Mutating an antibody Fv against a HicB family antitoxin

The starting design is an antibody Fv modelled against a type II toxin-antitoxin system HicB family antitoxin from Chloroflexota, or possibly one domain of it.

Target: MTRYRLPIEIQFLEEGYYLATSPALPGFLVQAETVEEVLRLAPGVAQRLIEAMREKGVPLPQALQSIEPPFHAELLVPV

Starting design: VH: QVQLVESGPGRVKPSQTLSLTCTVSGDSVSNNEYSWNWIRQPAGKELEWIGRIFPTGSTKYNPSLKSRVTISVDRSKNEFSLTLNSVTAADTAVYFCGRHAVLSRKTYWGQGTLVTVSS VL: AIQMTQSPSTLSASVGDRVTITCRASQDVKKLLAWYQQKPGKAPKLLIYDASKLHSGVPTRFSGSGSGTEFTLTISSLQPDDFASYYCQQSRGVWTFGRGTKVEIK

Structure prediction before any mutation:
């Protein structure tokens, strides 16, 4: 199984919901009412987009780097 | 070119459930650039937003209708639908489906379908 | 919910007139405001989005201005095709619409 590093940016829009985008994966968009829901949905949306690109023979963006252990991650911790 | 076509019964009896389907062609209900919306207009009255669904299934409803409304998406048929429970004469309206682009903030509307609530 | 107050409700005008329609929001909607044209039996057509941006294919005689709570749609020189109803719509949260302005031939 290949894993990719997907940096994401989550913004609160003036419309009153959150939008996630990624500089490493153009076309990646996730909208939800909470940050937690965005984070829950994001892996599946990214996976489906990457799979669709592979099926169509579209090269993955160079900024989308495959990674190997050890992995590094950051969490958003509400208190 | 996108097309949105509303379909369903033209007449629903009071206290029953109104069900409408919007068939999407020229685009995908799974396209994350869009939200999928229902709007209605009673004769000679103001437009009323009913709610929307994102391709991921996340919904938001007009609070005035929230207890009676469900919006859902069927990815295999490329459709999204509206269910409105316990209808009354006040629910008689033209119902429109709409595709709203999240980033450009433009809405494309279907042609509308009249639903009459009567015995 | 954010109430949109649109005025006037009816406006009589002649071809060539400058027409001004206003919408006032009960709360700050930033620039999240659209203007629509609707003819009888038809779906609304988008004219203006983001308060002032002209939708593709809309004649340049249409313009929008404003932000926050007060917005204006202007038709600089009314044409025969412009006799219709006009609605404002805000999209900050729950969408709400103005009651409309019917532009009629004088």
């Amino acid at each position: 199984m290949t894993r990719y590093r997907l940096p994401i940016e989550i913004q609160f829009l003036e419309e009153g919901y959150y939008l996630a985008t990624s500089p490493a994966l153009p076309g990646f968009l996730v909208q939800a009412e909470t940050v937690e829901e965005v984070l829950r949905l994001a892996p599946g949306v990214a996976q489906r987009l990457i799979e669709a690109m592979r099926e169509k023979g579209v090269p993955l963006p160079q900024a989308l780097q495959s990674i190997e252990p050890p992995f590094h991650a950051e969490l958003l911790v509400p208190v | 070119q996108v097309q949105l076509v509303e379909s369903g019964p033209g007449r629903v009896k009071p206290s029953q459930t109104l069900s409408l389907t919007c068939t999407v062609s020229g685009d995908s209900v799974s396209n994350n650039e869009y939200s999928w919306n229902w709007i209605r207009q009673p004769a000679g009255k103001e437009l009323e937003w009913i709610g929307r669904i994102f391709p991921t299934g996340s919904t938001k409803y007009n609070p005035s209708l929230k207890s009676r409304v469900t919006i859902s998406v069927d990815r295999s048929k490329n459709e999204f639908s509206l269910t409105l429970n316990s209808v009354t004469a006040a629910d008689t309206a033209v119902y429109f489906c709409g595709r709203h682009a999240v980033l450009s903030r433009k809405t494309y509307w279907g042609q509308g379908t009249l639903v009459t609530v009567s015995s | 919910a954010i109430q949109m107050t649109q005025s006037p409700s009816t406006l009589s005008a002649s071809v060539g007139d400058r027409v001004t329609i206003t919408c006032r929001a009960s709360q700050d909607v930033k620039k999240l405001l659209a203007w629509y044209q609707q003819k009888p039996g038809k779906a609304p057509k988008l004219l203006i989005y983001d308060a002032s941006k002209l939708h593709s294919g809309v004649p340049t005689r249409f313009s929008g201005s404003g932000s926050g709570t007060e917005f204006t749609l202007t038709i600089s020189s009314l044409q025969p095709d412009d006799f219709a109803s006009y609605y404002c719509q805000q999209s900050r949260g729950v969408w709400t619409f103005g009651r409309g302005t019917k532009v009629e031939i004088k």

Numbering is sequential along each chain. Binder residues are labelled VH or VL, and all others belong to the target.

The Fv sits across the target's strands and loops and reaches a helix. VH Phe54 and VH Val102 rest on Tyr17 and Gln31, VH Asn32, VH Glu33 and VH Leu103 gather around Leu29, and VH Thr56 meets helical Leu41. VH Arg52 forms a salt bridge with the target's Glu33. The acidic loop holding Glu14 and Glu15 is met by VH Arg105, VL Lys30, VL Leu32 and the backbone of VL Gly93.

All structures and outcomes here come from computation, not from experiment. Each mutant is compared with the parent, meaning the best design so far.

1. Q: VH Val102, in CDR-H3, lies against Tyr17 and Gln31. What does Val102Ile do? A: It scores level with the parent and is not kept. Isoleucine touches Gln31 but no longer Tyr17, so the extra carbon seems tolerated without adding anything.

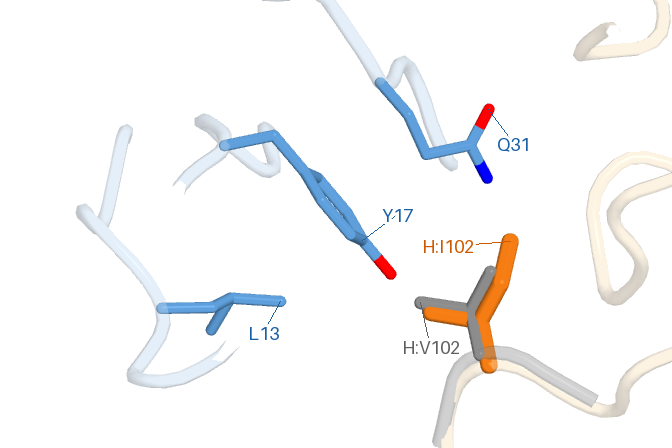
VH Val102Ile near Leu13, Tyr17 and Gln31, with the old side chain in gray, the new one in orange and target residues in blue. In every panel, a dashed line is a polar contact in that particular model; the description keeps to bonds found in a majority of the models.

2. Q: VL Leu32, in CDR-L1, rests on Glu14 and Glu15. How does Leu32Asp fare? A: It comes out far behind in the prediction, and the parent stays. No reliable binding pose emerges. A carboxylate beside these glutamates is probably repelled, and leucine's nonpolar surface is lost too.

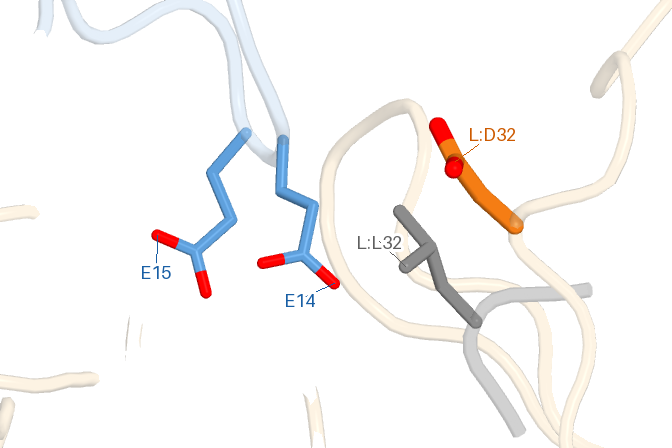
VL Leu32Asp beside Glu14 and Glu15.

3. Q: VH Thr59, in CDR-H2, only grazes the target's Glu33. What follows from Thr59Val? A: The prediction is essentially unchanged, so the parent stands. Valine is just as peripheral, suggesting that the hydroxyl matters little. Elsewhere, VH Lys60 meets the target's Glu33, and VH Glu33 leaves Leu29.

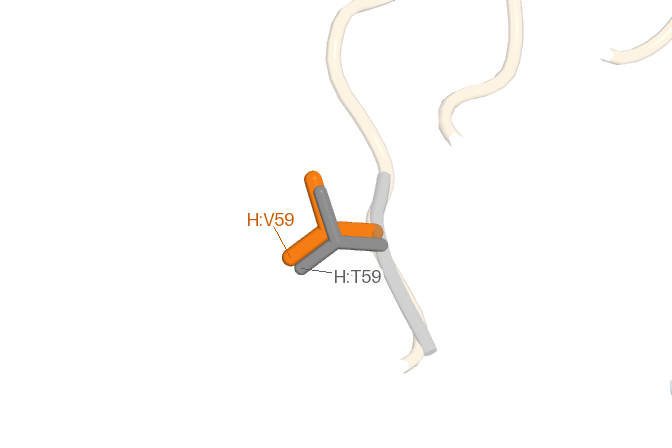
VH Thr59Val, with no target residue near enough to draw.

4. Q: VH Asn32, in CDR-H1, touches Leu29 and hydrogen-bonds through its backbone to Gln31. What about Asn32Ile? A: This mutant is expected to be a weaker binder and is dropped. Isoleucine keeps those contacts, and the shifts elsewhere match those of the neutral Thr59Val, so the contacts do not explain the loss.

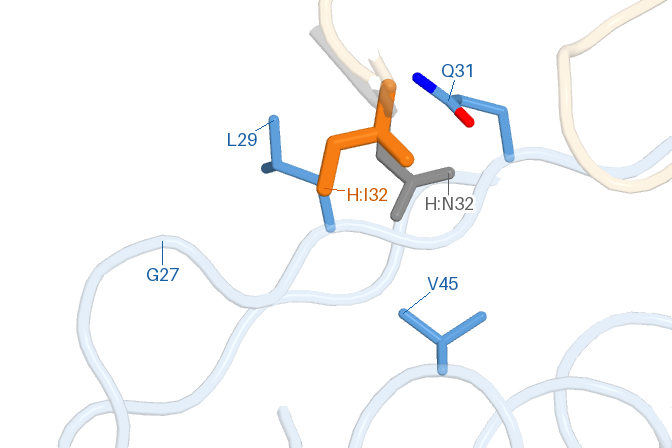
VH Asn32Ile among Gly27, Leu29, Gln31 and Val45.

5. Q: VH Val102 gives Tyr17 and Gln31 a nonpolar surface to lie on. How does Val102Asn compare? A: It scores below the parent and is discarded. Asparagine hydrogen-bonds to Tyr17 but gives up the packing. Among other shifts, VH His100 gains a hydrogen bond to Glu15, while VH Arg105 loses its salt bridge there. Since isoleucine is tolerated, the site appears to prefer a nonpolar side chain.

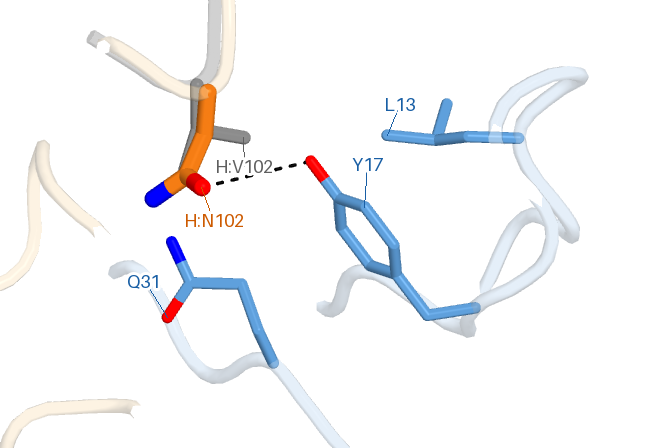
VH Val102Asn near Leu13, Tyr17 and Gln31.

6. Q: VL Leu32 sits against Glu14 and Glu15. What happens with Leu32Gln? A: The mutation is expected to reduce affinity sharply and is not kept. The complex cannot be modelled with confidence. Glutamine is uncharged, so repulsion alone cannot account for both mutants here. Leucine's shape and nonpolar contact with the glutamates' carbon chains probably matter.

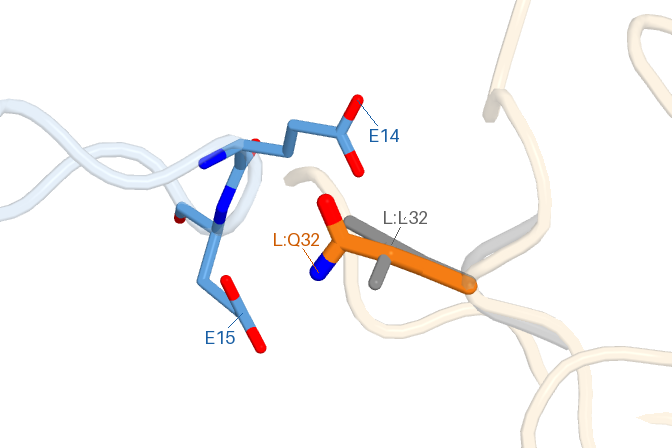
VL Leu32Gln, laid onto the parent's pose beside Glu14 and Glu15.

7. Q: VH Arg105, in CDR-H3, forms salt bridges with Glu14 and Glu15. What is the effect of Arg105Asn? A: It is predicted to destabilize the complex severely, and the parent remains. The mutant finds no dependable pose. Short, neutral asparagine presumably lacks the reach and charge to hold the acidic loop.

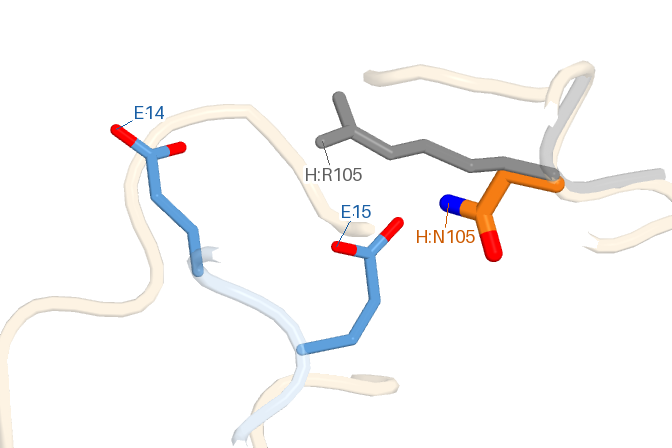
VH Arg105Asn by Glu14 and Glu15.

8. Q: VH Phe54, in CDR-H2, lies on Tyr17 and Gln31. Where does Phe54Trp land? A: It comes out ahead in the prediction and becomes the parent. Tryptophan keeps those contacts and extends to the target's Ala32 and Glu33, although VH Val102 loses touch with Tyr17. The larger ring probably covers the strand surface more fully.

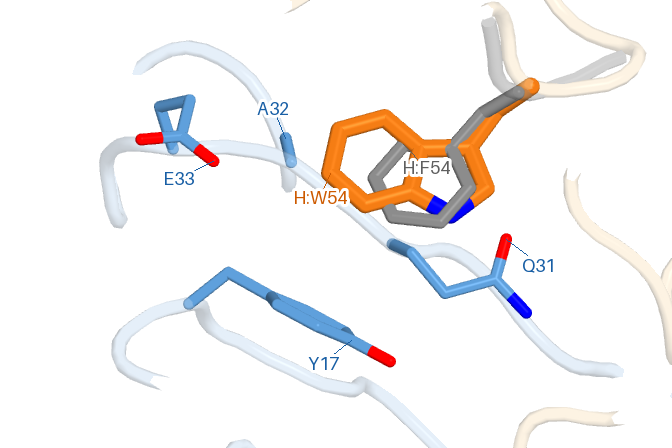
VH Phe54Trp with Tyr17, Gln31, Ala32 and Glu33.

9. Q: VH Ser58, in CDR-H2, just brushes Ala32 and Glu37. What does Ser58Asn bring? A: It is expected to enhance affinity and is carried forward with VH Trp54. Asparagine hydrogen-bonds to the Gln31 backbone and lies against Glu37. VH Trp54 leaves the target's Glu33 but gains a hydrogen bond to Gln31, and VH Val102 regains Tyr17. The longer amide seems to reach a backbone group that serine cannot.

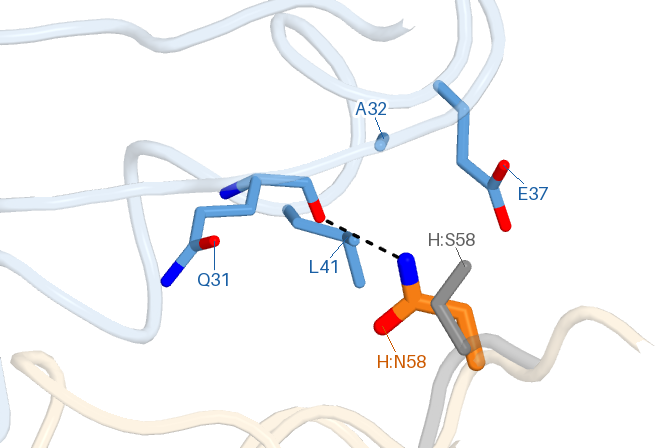
VH Ser58Asn with Gln31, Ala32, Glu37 and Leu41.

10. Q: VH Trp54 now rests on Tyr17 and Gln31 and hydrogen-bonds to the latter. What does Trp54Phe do in this parent? A: It scores far below the parent, so tryptophan stays. Phenylalanine keeps the packing but has no ring NH to donate. VH Asn58 also loses its backbone bond, and VH Arg52 replaces VH Lys60 at the target's Glu33. Tryptophan may therefore help position its neighbours.

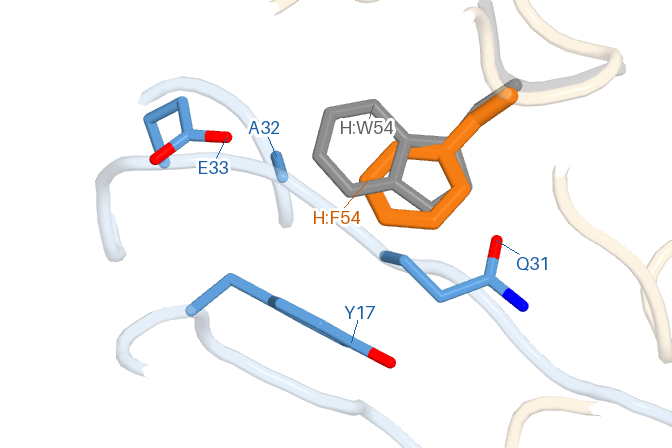
VH Trp54Phe with Tyr17, Gln31, Ala32 and Glu33.

11. Q: VL Arg92, in CDR-L3, makes only glancing contact with Glu14 and Glu15. How does Arg92Tyr turn out? A: A much weaker binder is expected, and the mutation is dropped. No trustworthy pose is found. Arginine's charge may complement the acidic loop without close contact, or tyrosine's ring may fit poorly.

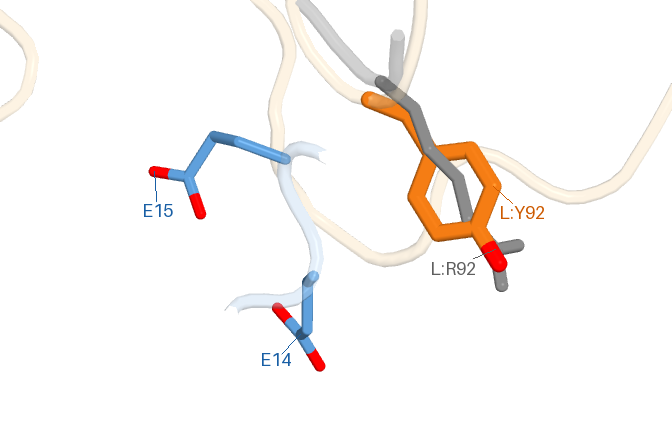
VL Arg92Tyr, laid onto the parent's pose near Glu14 and Glu15.

12. Q: VH Tyr34, in CDR-H1, skims Gln31, and VH Ala101, in CDR-H3, has no consistent target contact. What do Tyr34Trp and Ala101Ser do together? A: The pair is predicted to stabilize the complex, and this mutant becomes the parent. Neither position makes more contact than before, while VH Leu103 takes over from VH Glu33 at Leu29. The effect may be indirect, through loop shape, and neither mutation can be credited alone.

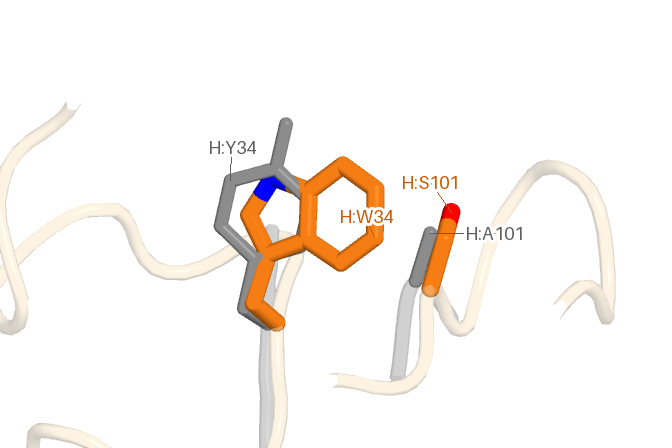
VH Tyr34Trp and VH Ala101Ser, with no target residue near enough to draw.

13. Q: VH Trp54 contacts Tyr17 and Gln31, while VH Asn58 bonds to the Gln31 backbone and touches Glu37. What about Trp54Phe with Asn58Leu? A: The mutant falls far behind in the prediction and is set aside. Phenylalanine still packs and leucine meets Ala32, but neither side chain can hydrogen-bond to Gln31, a likely cost. Trp54Phe alone scores far below an earlier parent, so leucine's share is unclear.

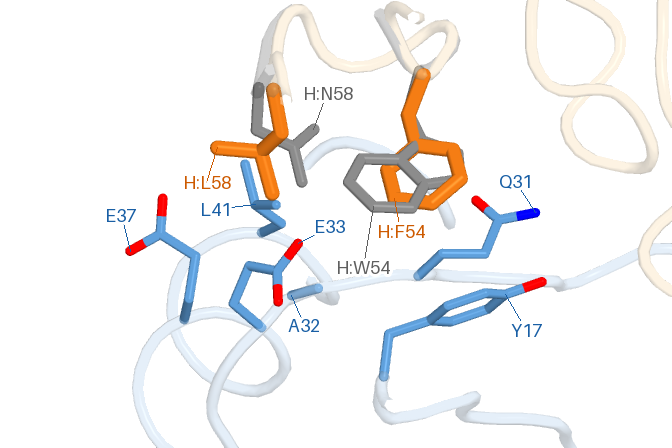
VH Trp54Phe and VH Asn58Leu around Tyr17, Gln31, Ala32, Glu33, Glu37 and Leu41.

14. Q: VH Thr56, in CDR-H2, leans on Leu41. How does Thr56Leu compare? A: It is expected to reduce affinity, so threonine stays. Leucine reaches Val45 as well as Leu41, and polar contacts appear elsewhere, but VH Leu103 comes off Leu29. The added bulk against the helix may nudge the Fv into a poorer fit.

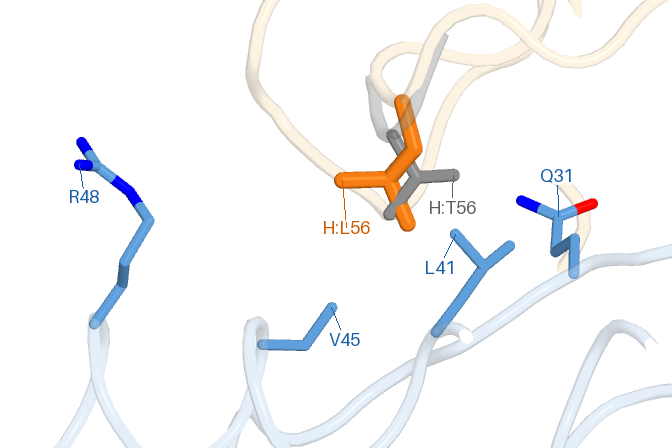
VH Thr56Leu near Gln31, Leu41, Val45 and Arg48.

15. Q: In this parent, VH Val102 touches Leu19 and Gln31, and VL Lys30, in CDR-L1, touches Glu14. What comes of VH Val102Ile with VL Lys30Arg? A: The mutant comes out about even in the prediction and is not adopted. Isoleucine adds Leu13 and Tyr17, while arginine keeps the Glu14 contact. Both mutations preserve the side chain's character, which may be why the wider contact changes little.

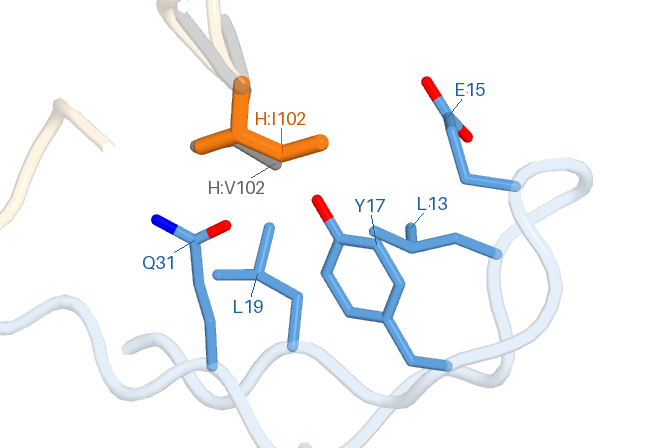
VH Val102Ile among Leu13, Glu15, Tyr17, Leu19 and Gln31.

16. Q: VH Arg52, in CDR-H2, now only brushes Tyr17. What results from Arg52Glu? A: It is predicted to destabilize the complex greatly and is not kept. Glutamate makes no lasting target contact. VH Asn32 trades its bond to Gln31 for one to the Gly27 backbone, VH Asn58 leaves Glu37, and VH Lys60 stops packing on the target's Glu33. Reversing a charge near this acidic surface plausibly unsettles the neighbouring contacts.

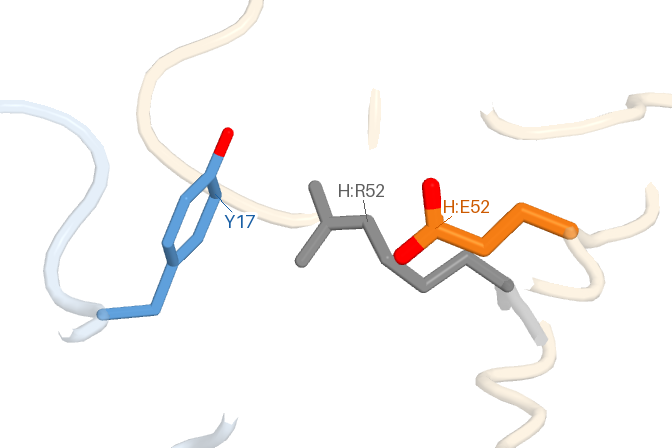
VH Arg52Glu near Tyr17.

17. Q: VH Leu103, in CDR-H3, sits against Leu29. What does Leu103Met do? A: No real change in affinity is expected, and leucine stays. Methionine makes the same contact, suggesting that either nonpolar side chain serves.

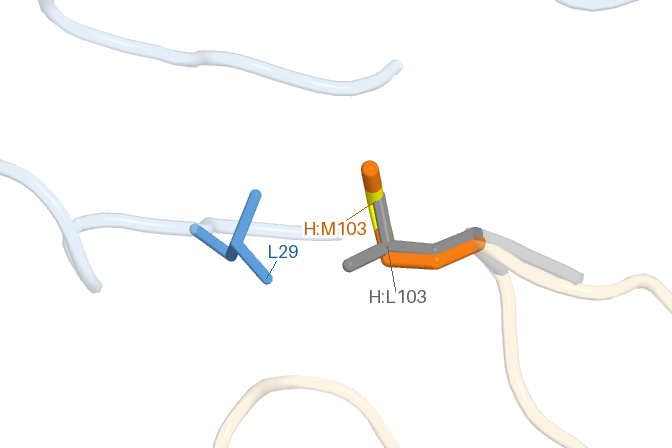
VH Leu103Met beside Leu29.

18. Q: VH Trp54 contacts Tyr17 and Gln31, and VH Arg105 pairs with Glu14 and Glu15. How do Trp54Phe and Arg105Lys fare together? A: The mutant scores below the parent and is dropped. Phenylalanine lacks the hydrogen bond to Gln31, and lysine pairs only with Glu15. The Trp54Phe mutation could account for the loss by itself, so lysine's effect remains unresolved.

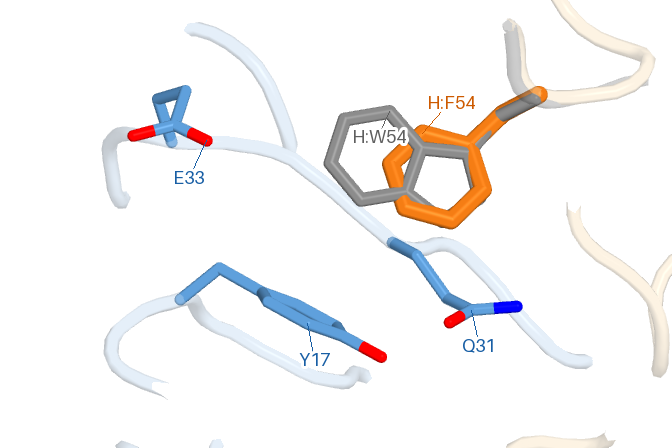
VH Trp54Phe with Tyr17, Gln31 and Glu33.

The best design overall is mutant 12, carrying Tyr34Trp, Phe54Trp, Ser58Asn and Ala101Ser, all in VH. Its interface is modelled with confidence, and it is expected to be a much stronger binder than the starting design.

Final design: VH: QVQLVESGPGRVKPSQTLSLTCTVSGDSVSNNEWSWNWIRQPAGKELEWIGRIWPTGNTKYNPSLKSRVTISVDRSKNEFSLTLNSVTAADTAVYFCGRHSVLSRKTYWGQGTLVTVSS VL: AIQMTQSPSTLSASVGDRVTITCRASQDVKKLLAWYQQKPGKAPKLLIYDASKLHSGVPTRFSGSGSGTEFTLTISSLQPDDFASYYCQQSRGVWTFGRGTKVEIK

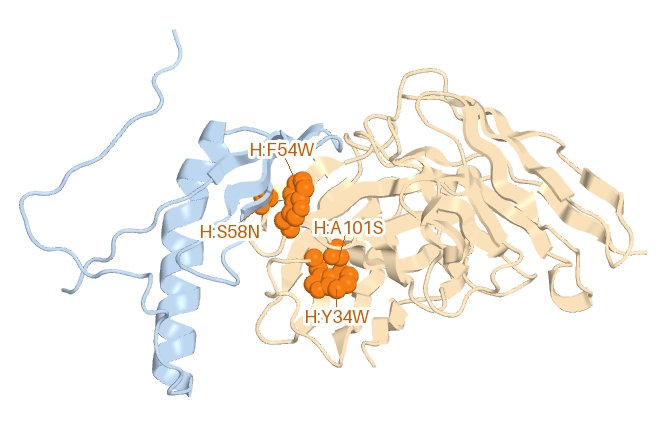
The whole final complex, with the target in pale blue, the binder in pale orange and the side chains that differ from the start as orange spheres.

What does this target want from a binder? Around Tyr17 and Gln31, the predictions favor a large aromatic that can hydrogen-bond, VH Trp54, with VH Asn58 reaching the strand backbone and VH Lys60 pairing with the target's Glu33. They favor nonpolar side chains in CDR-H3, with valine or isoleucine at VH 102 and leucine or methionine at VH 103. Asparagine is preferred to isoleucine at VH 32, and threonine to leucine at VH 56. VH Trp34 and VH Ser101 are supported only as a pair.

At Glu14 and Glu15, the predictions favor the long, positive VH Arg105 alongside the nonpolar VL Leu32. They also favor keeping VH Arg52 and VL Arg92, despite their slight direct contact. They argue against placing acidic side chains near the target's glutamates, making VL 32 or VH 102 polar, and shrinking VH Trp54 to phenylalanine.